The target is an ATPase from a Bacteroidales bacterium, possibly just one domain of it. Its site spans strands, loops and helices, with acidic side chains set among aromatic and aliphatic ones.

Target sequence: MRNFKKTFNINAEPSDIYSALTNPYTIELWSGYPAIMPSKAGEEFNMWDGDICGKIIDLVPDKKVVQEWYFGDRELESLVTITITGNGGITAVTVEHTNIPVEDYTNIAEGWNEYYMGAIKRFYNPNF

The binder is a nanobody, numbered sequentially along its chain rather than by an antibody scheme.

Starting sequence: EVQLVESGGGLVQPGGSLRLSCAASGRTDGINWMGWYRQAPGKGRELVAGINIGRGSTGYADSVKGRFTISRDNAKNTLYLQMNSLRPEDTAVYYCAFIESGIFRRLEGRKSYWGQGTLVTVSS

The predicted pose of the binder on its target:
């Protein structure tokens, strides 16, 4: 099992970042895929046509999203904590992802950088 | 290779019910996501409901939650969508899809299999 932790600096307000993580319509705009993303802890979500799915663990508006991500039928309790810290128009978004299967780690790390947080960054700053 | 055939669409009055079926033939190993999508005239295709095969988890678009139920029969290799309390805005062509999934899989090569669609019209 491996862990991933990285802070991304995104030129957007905390509420915009929170929306990009939790609003299924906004998720579709930056990801290019429809999403199922409930607004309630305990409910399950789905992104990229099933490539990333799991359960919402905790939601703190504009500040934090906690999810469990599923890896097949395994019960790994792989947790994702995304913390949002505003700083005058630049927002620090810290991703901590624990208990990633070794065989999936390279894809997960690339996914965070390119397809998830990288995509959100481009969505809010298309001409950077 | 997977071939999908939808059935069960038709004309129904508001408040009515329909049950859509999606029969799969061929090899389904490697499929991790089974979903129902719909496309209304002049609109893009949207996800309605899906099943992730690993945990068996299901999810629904907000617009259908509480009215639609997705299920599958593994023995018959068939995906279902029970649609209750239908509204005119549910009018669309409904497609089933079986999609290979992987964790951010290196995926220009992700295979997706789609049926031909079945028309659902909700009108008085």

All structures and binding changes here are computed, and none is confirmed by measurement. Each variant is compared with the parent sequence, the best design up to that point.

## Positions 57, 102 and 110

What does Ser57Thr + Gly102Thr + Arg110Thr do? Ser57 rests against target Glu44, and the Gly102 backbone hydrogen-bonds to target Asp51. Arg110 bonds to the target's Trp48 backbone and forms salt bridges with its Asp49 and Asp51.

The variant comes out far behind in the prediction, with no reliable placement. Losing arginine's charge is a plausible cause, but the mutations are not separated.

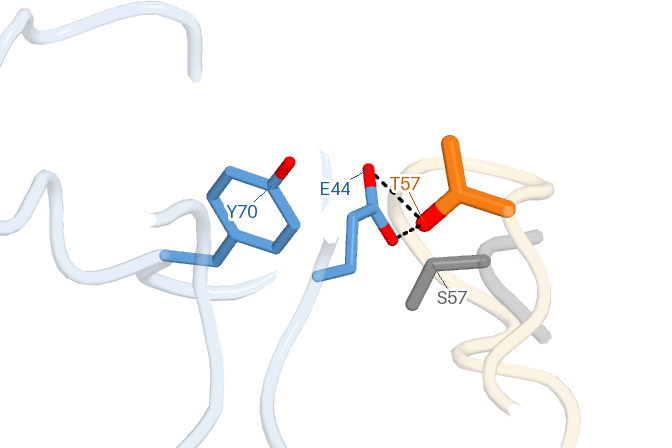
Ser57Thr near target Glu44 and Tyr70, with the old side chain gray, the new one orange and target residues blue. Each close-up shows one of several predicted models, with close polar atoms joined by dashes; only those that persist from model to model count as bonds in the text.

## Position 99

Can Ile99Pro replace the CDR3 isoleucine that lies against target Asp49?

The calculation strongly disfavors it and finds no dependable complex. Proline restricts the backbone and cannot donate a hydrogen bond, so it may distort the base of the loop.

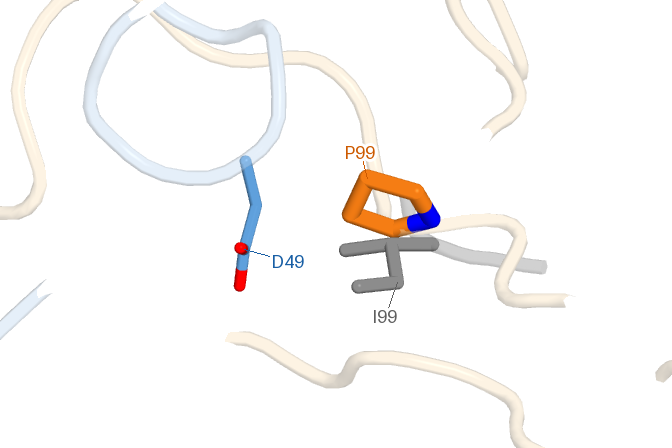
Ile99Pro beside target Asp49.

## Positions 54, 57 and 59

How does CDR2 take Gly54Glu + Ser57Pro + Gly59Ala? Gly54 grazes target Gly72 and Asp73, Ser57 meets target Glu44, and Gly59 just reaches target Ile36.

This variant ranks much lower, and its position is uncertain. Glutamate could repel the acidic site, or proline could strain the loop.

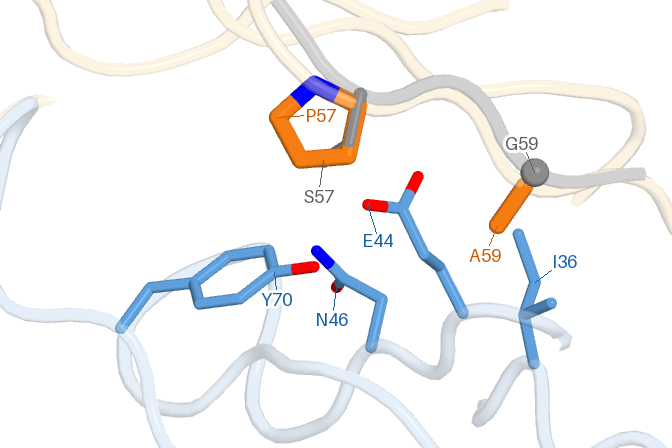
Ser57Pro + Gly59Ala laid onto the parent's pose, near target Ile36, Glu44, Asn46 and Tyr70.

## Position 105

What follows from Arg105Ser, where the arginine only brushes target Asp51 and Asn107?

The modelled interaction gets stronger, and this becomes the parent sequence. Serine keeps only a faint contact with target Asn107, so the contacts do not explain the gain.

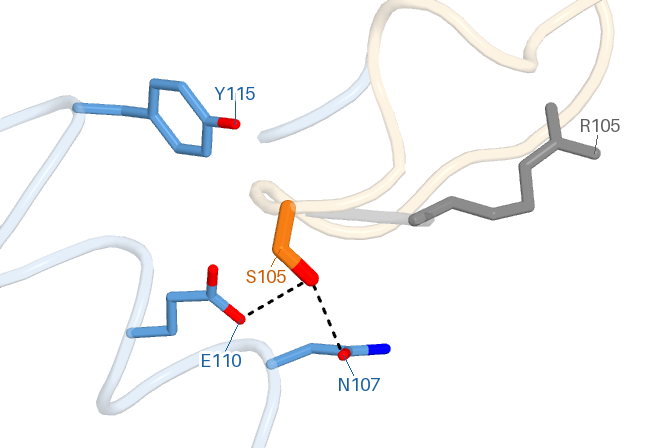
Arg105Ser near target Asn107, Glu110 and Tyr115, with the old binder laid onto the new pose.

## Positions 54, 55 and 107

What about Gly54Arg + Arg55Gly + Leu107Ile? Gly54 skims target Gly72 and Asp73. Arg55 pairs with the target's Glu68, leans on its Tyr70 and bonds to its Arg74 backbone. Leu107 contacts target Trp48 and Asp51.

The prediction puts it far behind, without a trustworthy arrangement. An arginine moved one position may be unable to reach the same partners, though any of the mutations could be responsible.

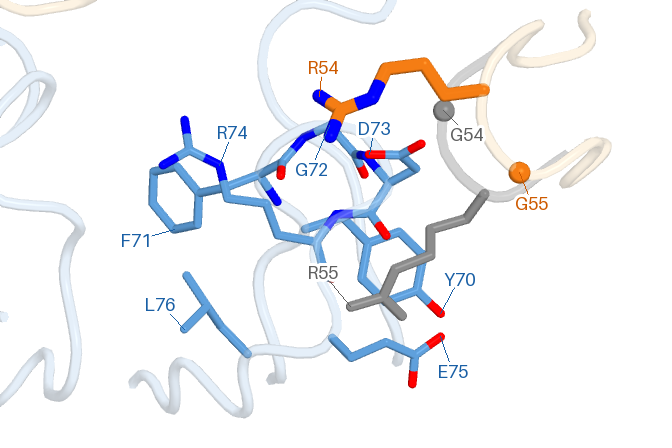
Gly54Arg + Arg55Gly laid onto the parent's pose, beside the target stretch from Tyr70 to Leu76.

## Position 52

How does Asn52Ile fare, replacing a polar CDR2 residue that sits against target Cys53?

It ranks far lower, and the model cannot place it with confidence. A nonpolar side chain is chemically reasonable beside cysteine, so the parent's contacts offer no clear explanation.

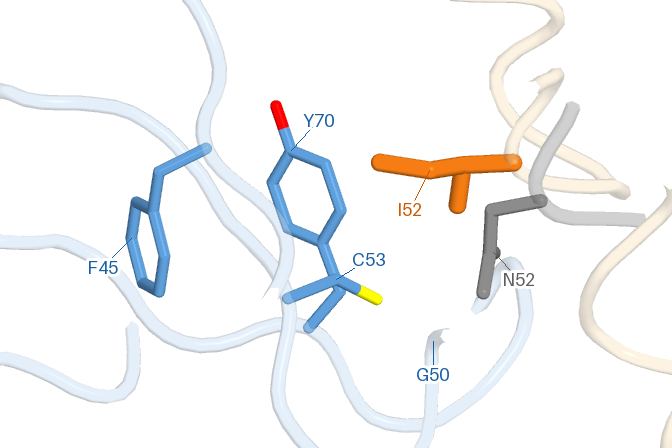
Asn52Ile near target Phe45, Cys53 and Tyr70.

## Position 59

What happens with Gly59Leu, at a glycine that hardly reaches target Ile36?

It is heavily disfavored by the calculation, and no convincing complex emerges. The extra bulk may be hard to accommodate in this particular parent, but that is a guess.

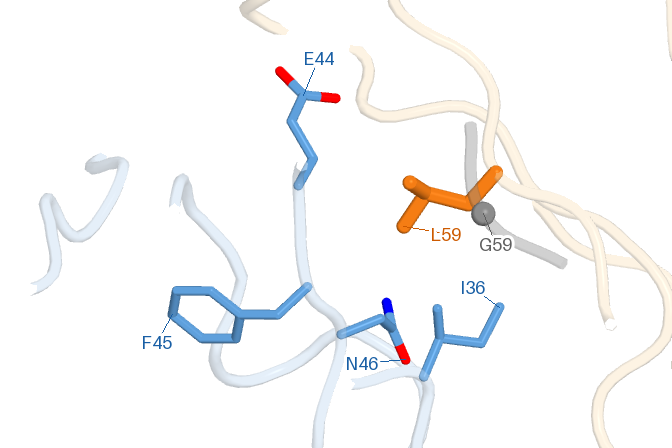
Gly59Leu near target Ile36, Glu44, Phe45 and Asn46.

## Phenylalanine at 110

Can Arg110Phe stand in for an arginine that bonds to the target's Trp48 backbone and forms a salt bridge with its Asp51?

The modelled interaction gets much weaker, and the binding position becomes unclear. Phenylalanine supplies neither charge nor side-chain hydrogen bonds, which probably leaves the acidic loop without a partner.

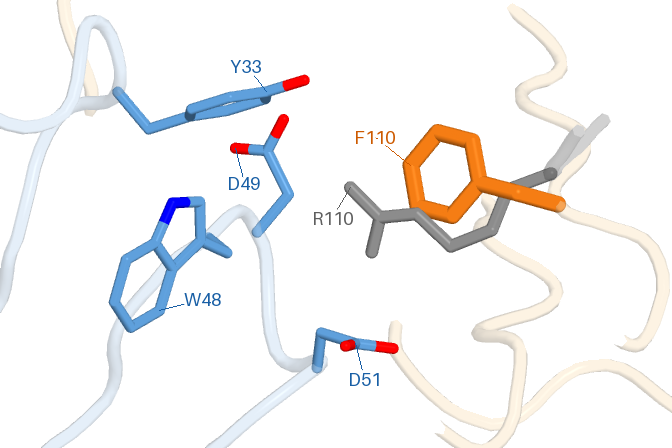
Arg110Phe laid onto the parent's pose, near target Tyr33, Trp48, Asp49 and Asp51.

## Tryptophan at 110

And Arg110Trp, replacing the same arginine links to target Trp48 and Asp51?

This variant ranks far lower, with no settled placement. Tryptophan can donate a hydrogen bond but is neutral, like the threonine and phenylalanine tried here. That suggests arginine's charge and reach matter more than bulk.

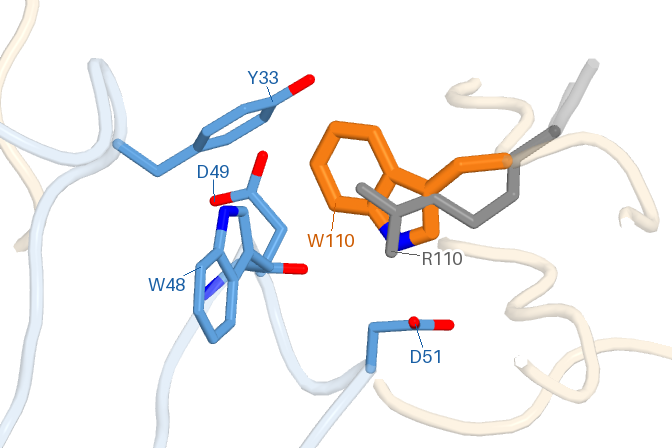
Arg110Trp laid onto the parent's pose, near target Tyr33, Trp48, Asp49 and Asp51.

## Position 54

What does Gly54Leu do where glycine makes glancing contact with target Gly72 and Asp73?

It comes out behind in the prediction. Leucine settles against target Gly72, and binder Arg110 gains a salt bridge with target Asp49. However, binder Asn32 and Ile103 lose hydrogen bonds to target Gly50 and Asp51, and binder Asp62 approaches the like-charged target Glu43. A side chain here may nudge the whole binder out of position.

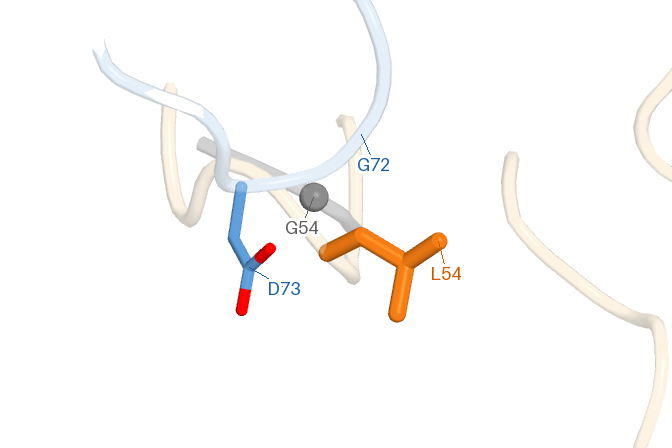
Gly54Leu beside target Gly72 and Asp73.

## Positions 52, 59 and 105

What comes of Asn52Ile + Gly59Leu + Ser105Arg? Asn52 touches target Cys53, while Gly59 and Ser105 are only at the fringes of target Ile36 and Asn107, respectively.

The calculation favors the combination, making it the new parent sequence. Ile52 contacts target Cys53 and Tyr70, Leu59 spreads across target Ile36, Glu44, Phe45 and Asn46, and Arg105 lies against target Asn107. Binder Ser57 now hydrogen-bonds to target Glu44.

Ile52 and Leu59 each rank far lower alone, and Arg105 undoes an earlier gain, so the effects are not additive. The nonpolar pair may cover the target's strands together, though arginine's share is not isolated.

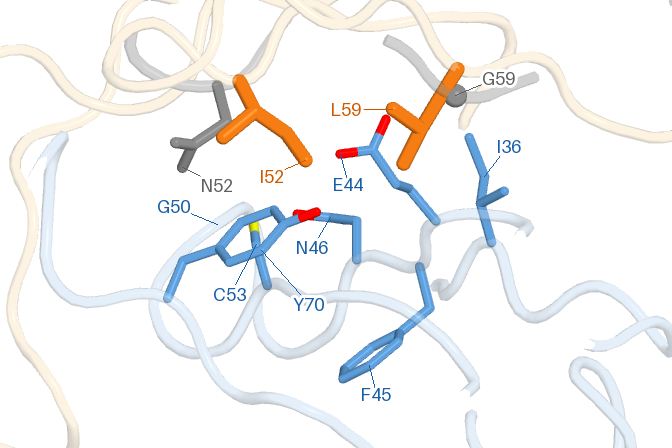
Asn52Ile + Gly59Leu near target Ile36, Glu44, Phe45, Asn46, Cys53 and Tyr70.

## Position 106

Does Arg106Ile matter, given that this CDR3 arginine has no lasting contact with the target?

The variant ranks higher and is carried forward as the parent sequence. Ile106 nestles against target Tyr33, Trp48 and Asp51, and the binder backbone at 105 and 106 hydrogen-bonds to that aspartate. Binder Phe104, Arg105 and Leu107 give up contacts with target Tyr115, Asn107 and Trp48, respectively. The loop seems to resettle, with isoleucine covering aromatic surface that arginine left unused.

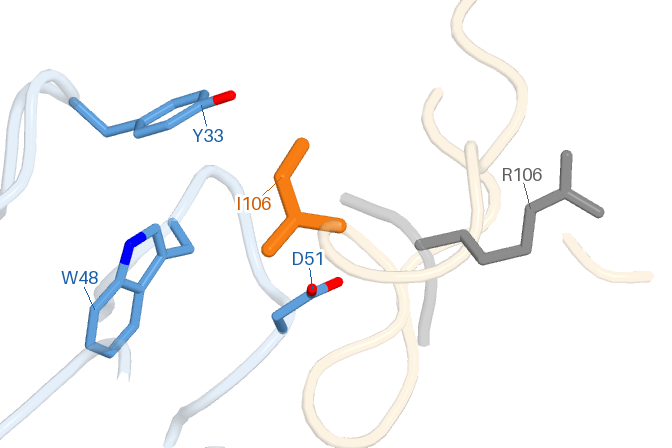
Arg106Ile near target Tyr33, Trp48 and Asp51, with the old binder laid onto the new pose.

## Positions 52, 59 and 107

How does Ile52Asn + Leu59Gly + Leu107Pro compare? Ile52 meets target Cys53 and Tyr70, Leu59 covers target Ile36 and Glu44 through Asn46, and Leu107 now rests on target Tyr115.

The modelled interaction becomes much weaker. Asn52 keeps only target Cys53, while Gly59 and Pro107 scarcely reach target Ile36 and Tyr33, respectively. Binder Arg55 regains its salt bridge with target Glu68, but Ile106 loses its backbone bond to target Asp51. Reduced nonpolar contact and a stiffer CDR3 could both contribute.

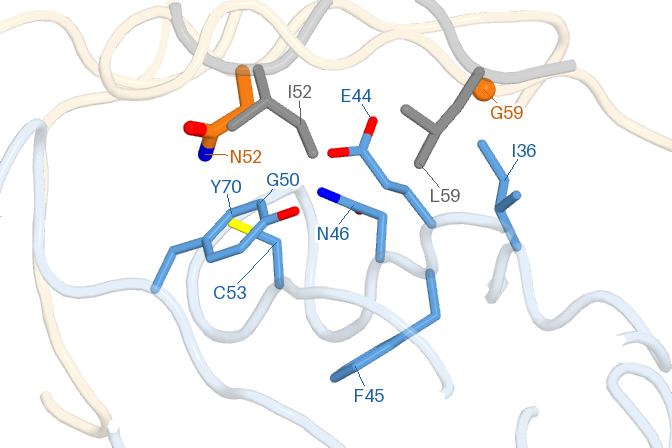
Ile52Asn + Leu59Gly near target Ile36, Glu44, Phe45, Asn46, Cys53 and Tyr70.

## Asparagine at 52

What does Ile52Asn do alone, removing the isoleucine that lies on target Cys53 and Tyr70?

It falls far behind in the prediction and has no reliable placement. Leu59 is again paired with Asn52, as in the Gly59Leu variant, which supports the idea that Ile52 and Leu59 depend on each other.

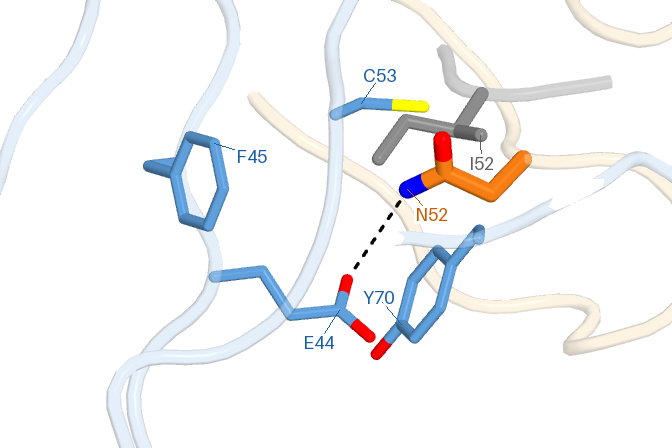
Ile52Asn near target Glu44, Phe45, Cys53 and Tyr70.

## Arginine at 59

How does Leu59Arg suit the spot where leucine covers target Ile36, Glu44, Phe45 and Asn46?

The calculation strongly disfavors it, leaving the complex unresolved. Despite the nearby glutamate, a long, charged side chain probably fits this partly nonpolar surface poorly.

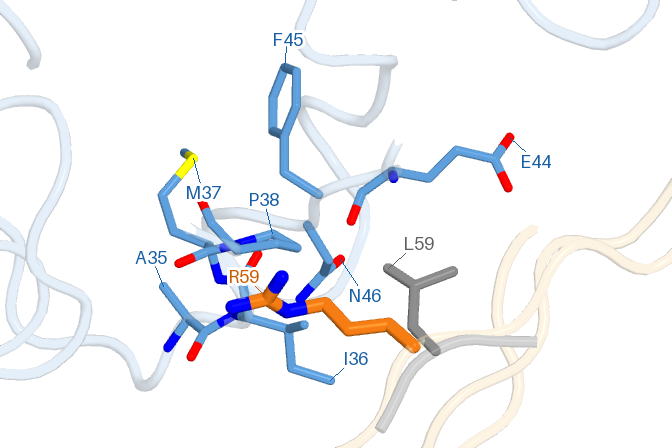
Leu59Arg laid onto the parent's pose, near target Ile36, Glu44, Phe45 and Asn46.

## What the target wants

The best design carries Asn52Ile + Gly59Leu + Arg106Ile, with position 105 back at arginine. It ranks far above the start in the prediction, and its modelled interface is confident.

Final sequence: EVQLVESGGGLVQPGGSLRLSCAASGRTDGINWMGWYRQAPGKGRELVAGIIIGRGSTLYADSVKGRFTISRDNAKNTLYLQMNSLRPEDTAVYYCAFIESGIFRILEGRKSYWGQGTLVTVSS

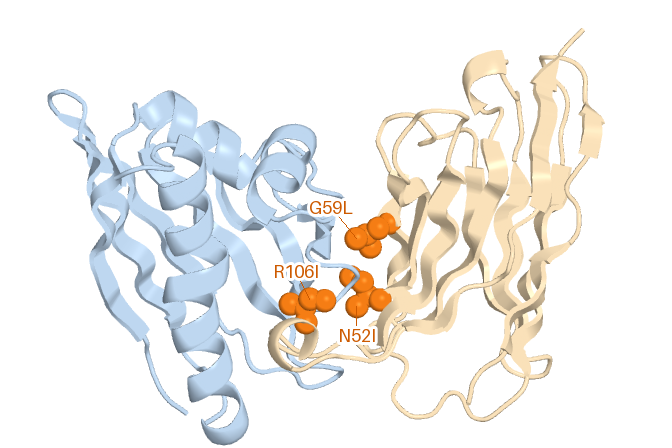
The final complex, with the target pale blue, the binder pale orange and side chains that differ from the start as orange spheres.

At the target's Asp49 and Asp51, the predictions favor a positive charge from binder Arg110, along with hydrogen bonds to Asp51 from the CDR3 backbone. Nearby they favor nonpolar cover, with binder Ile106 against target Tyr33 and Trp48. On and around the target's strands, they favor binder Ile52 and Leu59 together.

Other modelled contacts are never tested singly. Binder Ile103 lies against target Phe71 and Ile108, and binder Phe104 sits among target Trp48, Ile52 and Trp69. Binder Arg55 leans on target Tyr70, while binder Trp33 and Tyr37 meet target Asp49 and binder Lys65 pairs with target Glu43.

The predictions argue against neutral aromatics at binder position 110, proline at 99, bulk at 54, arginine at 59, and either Ile52 or Leu59 without the other.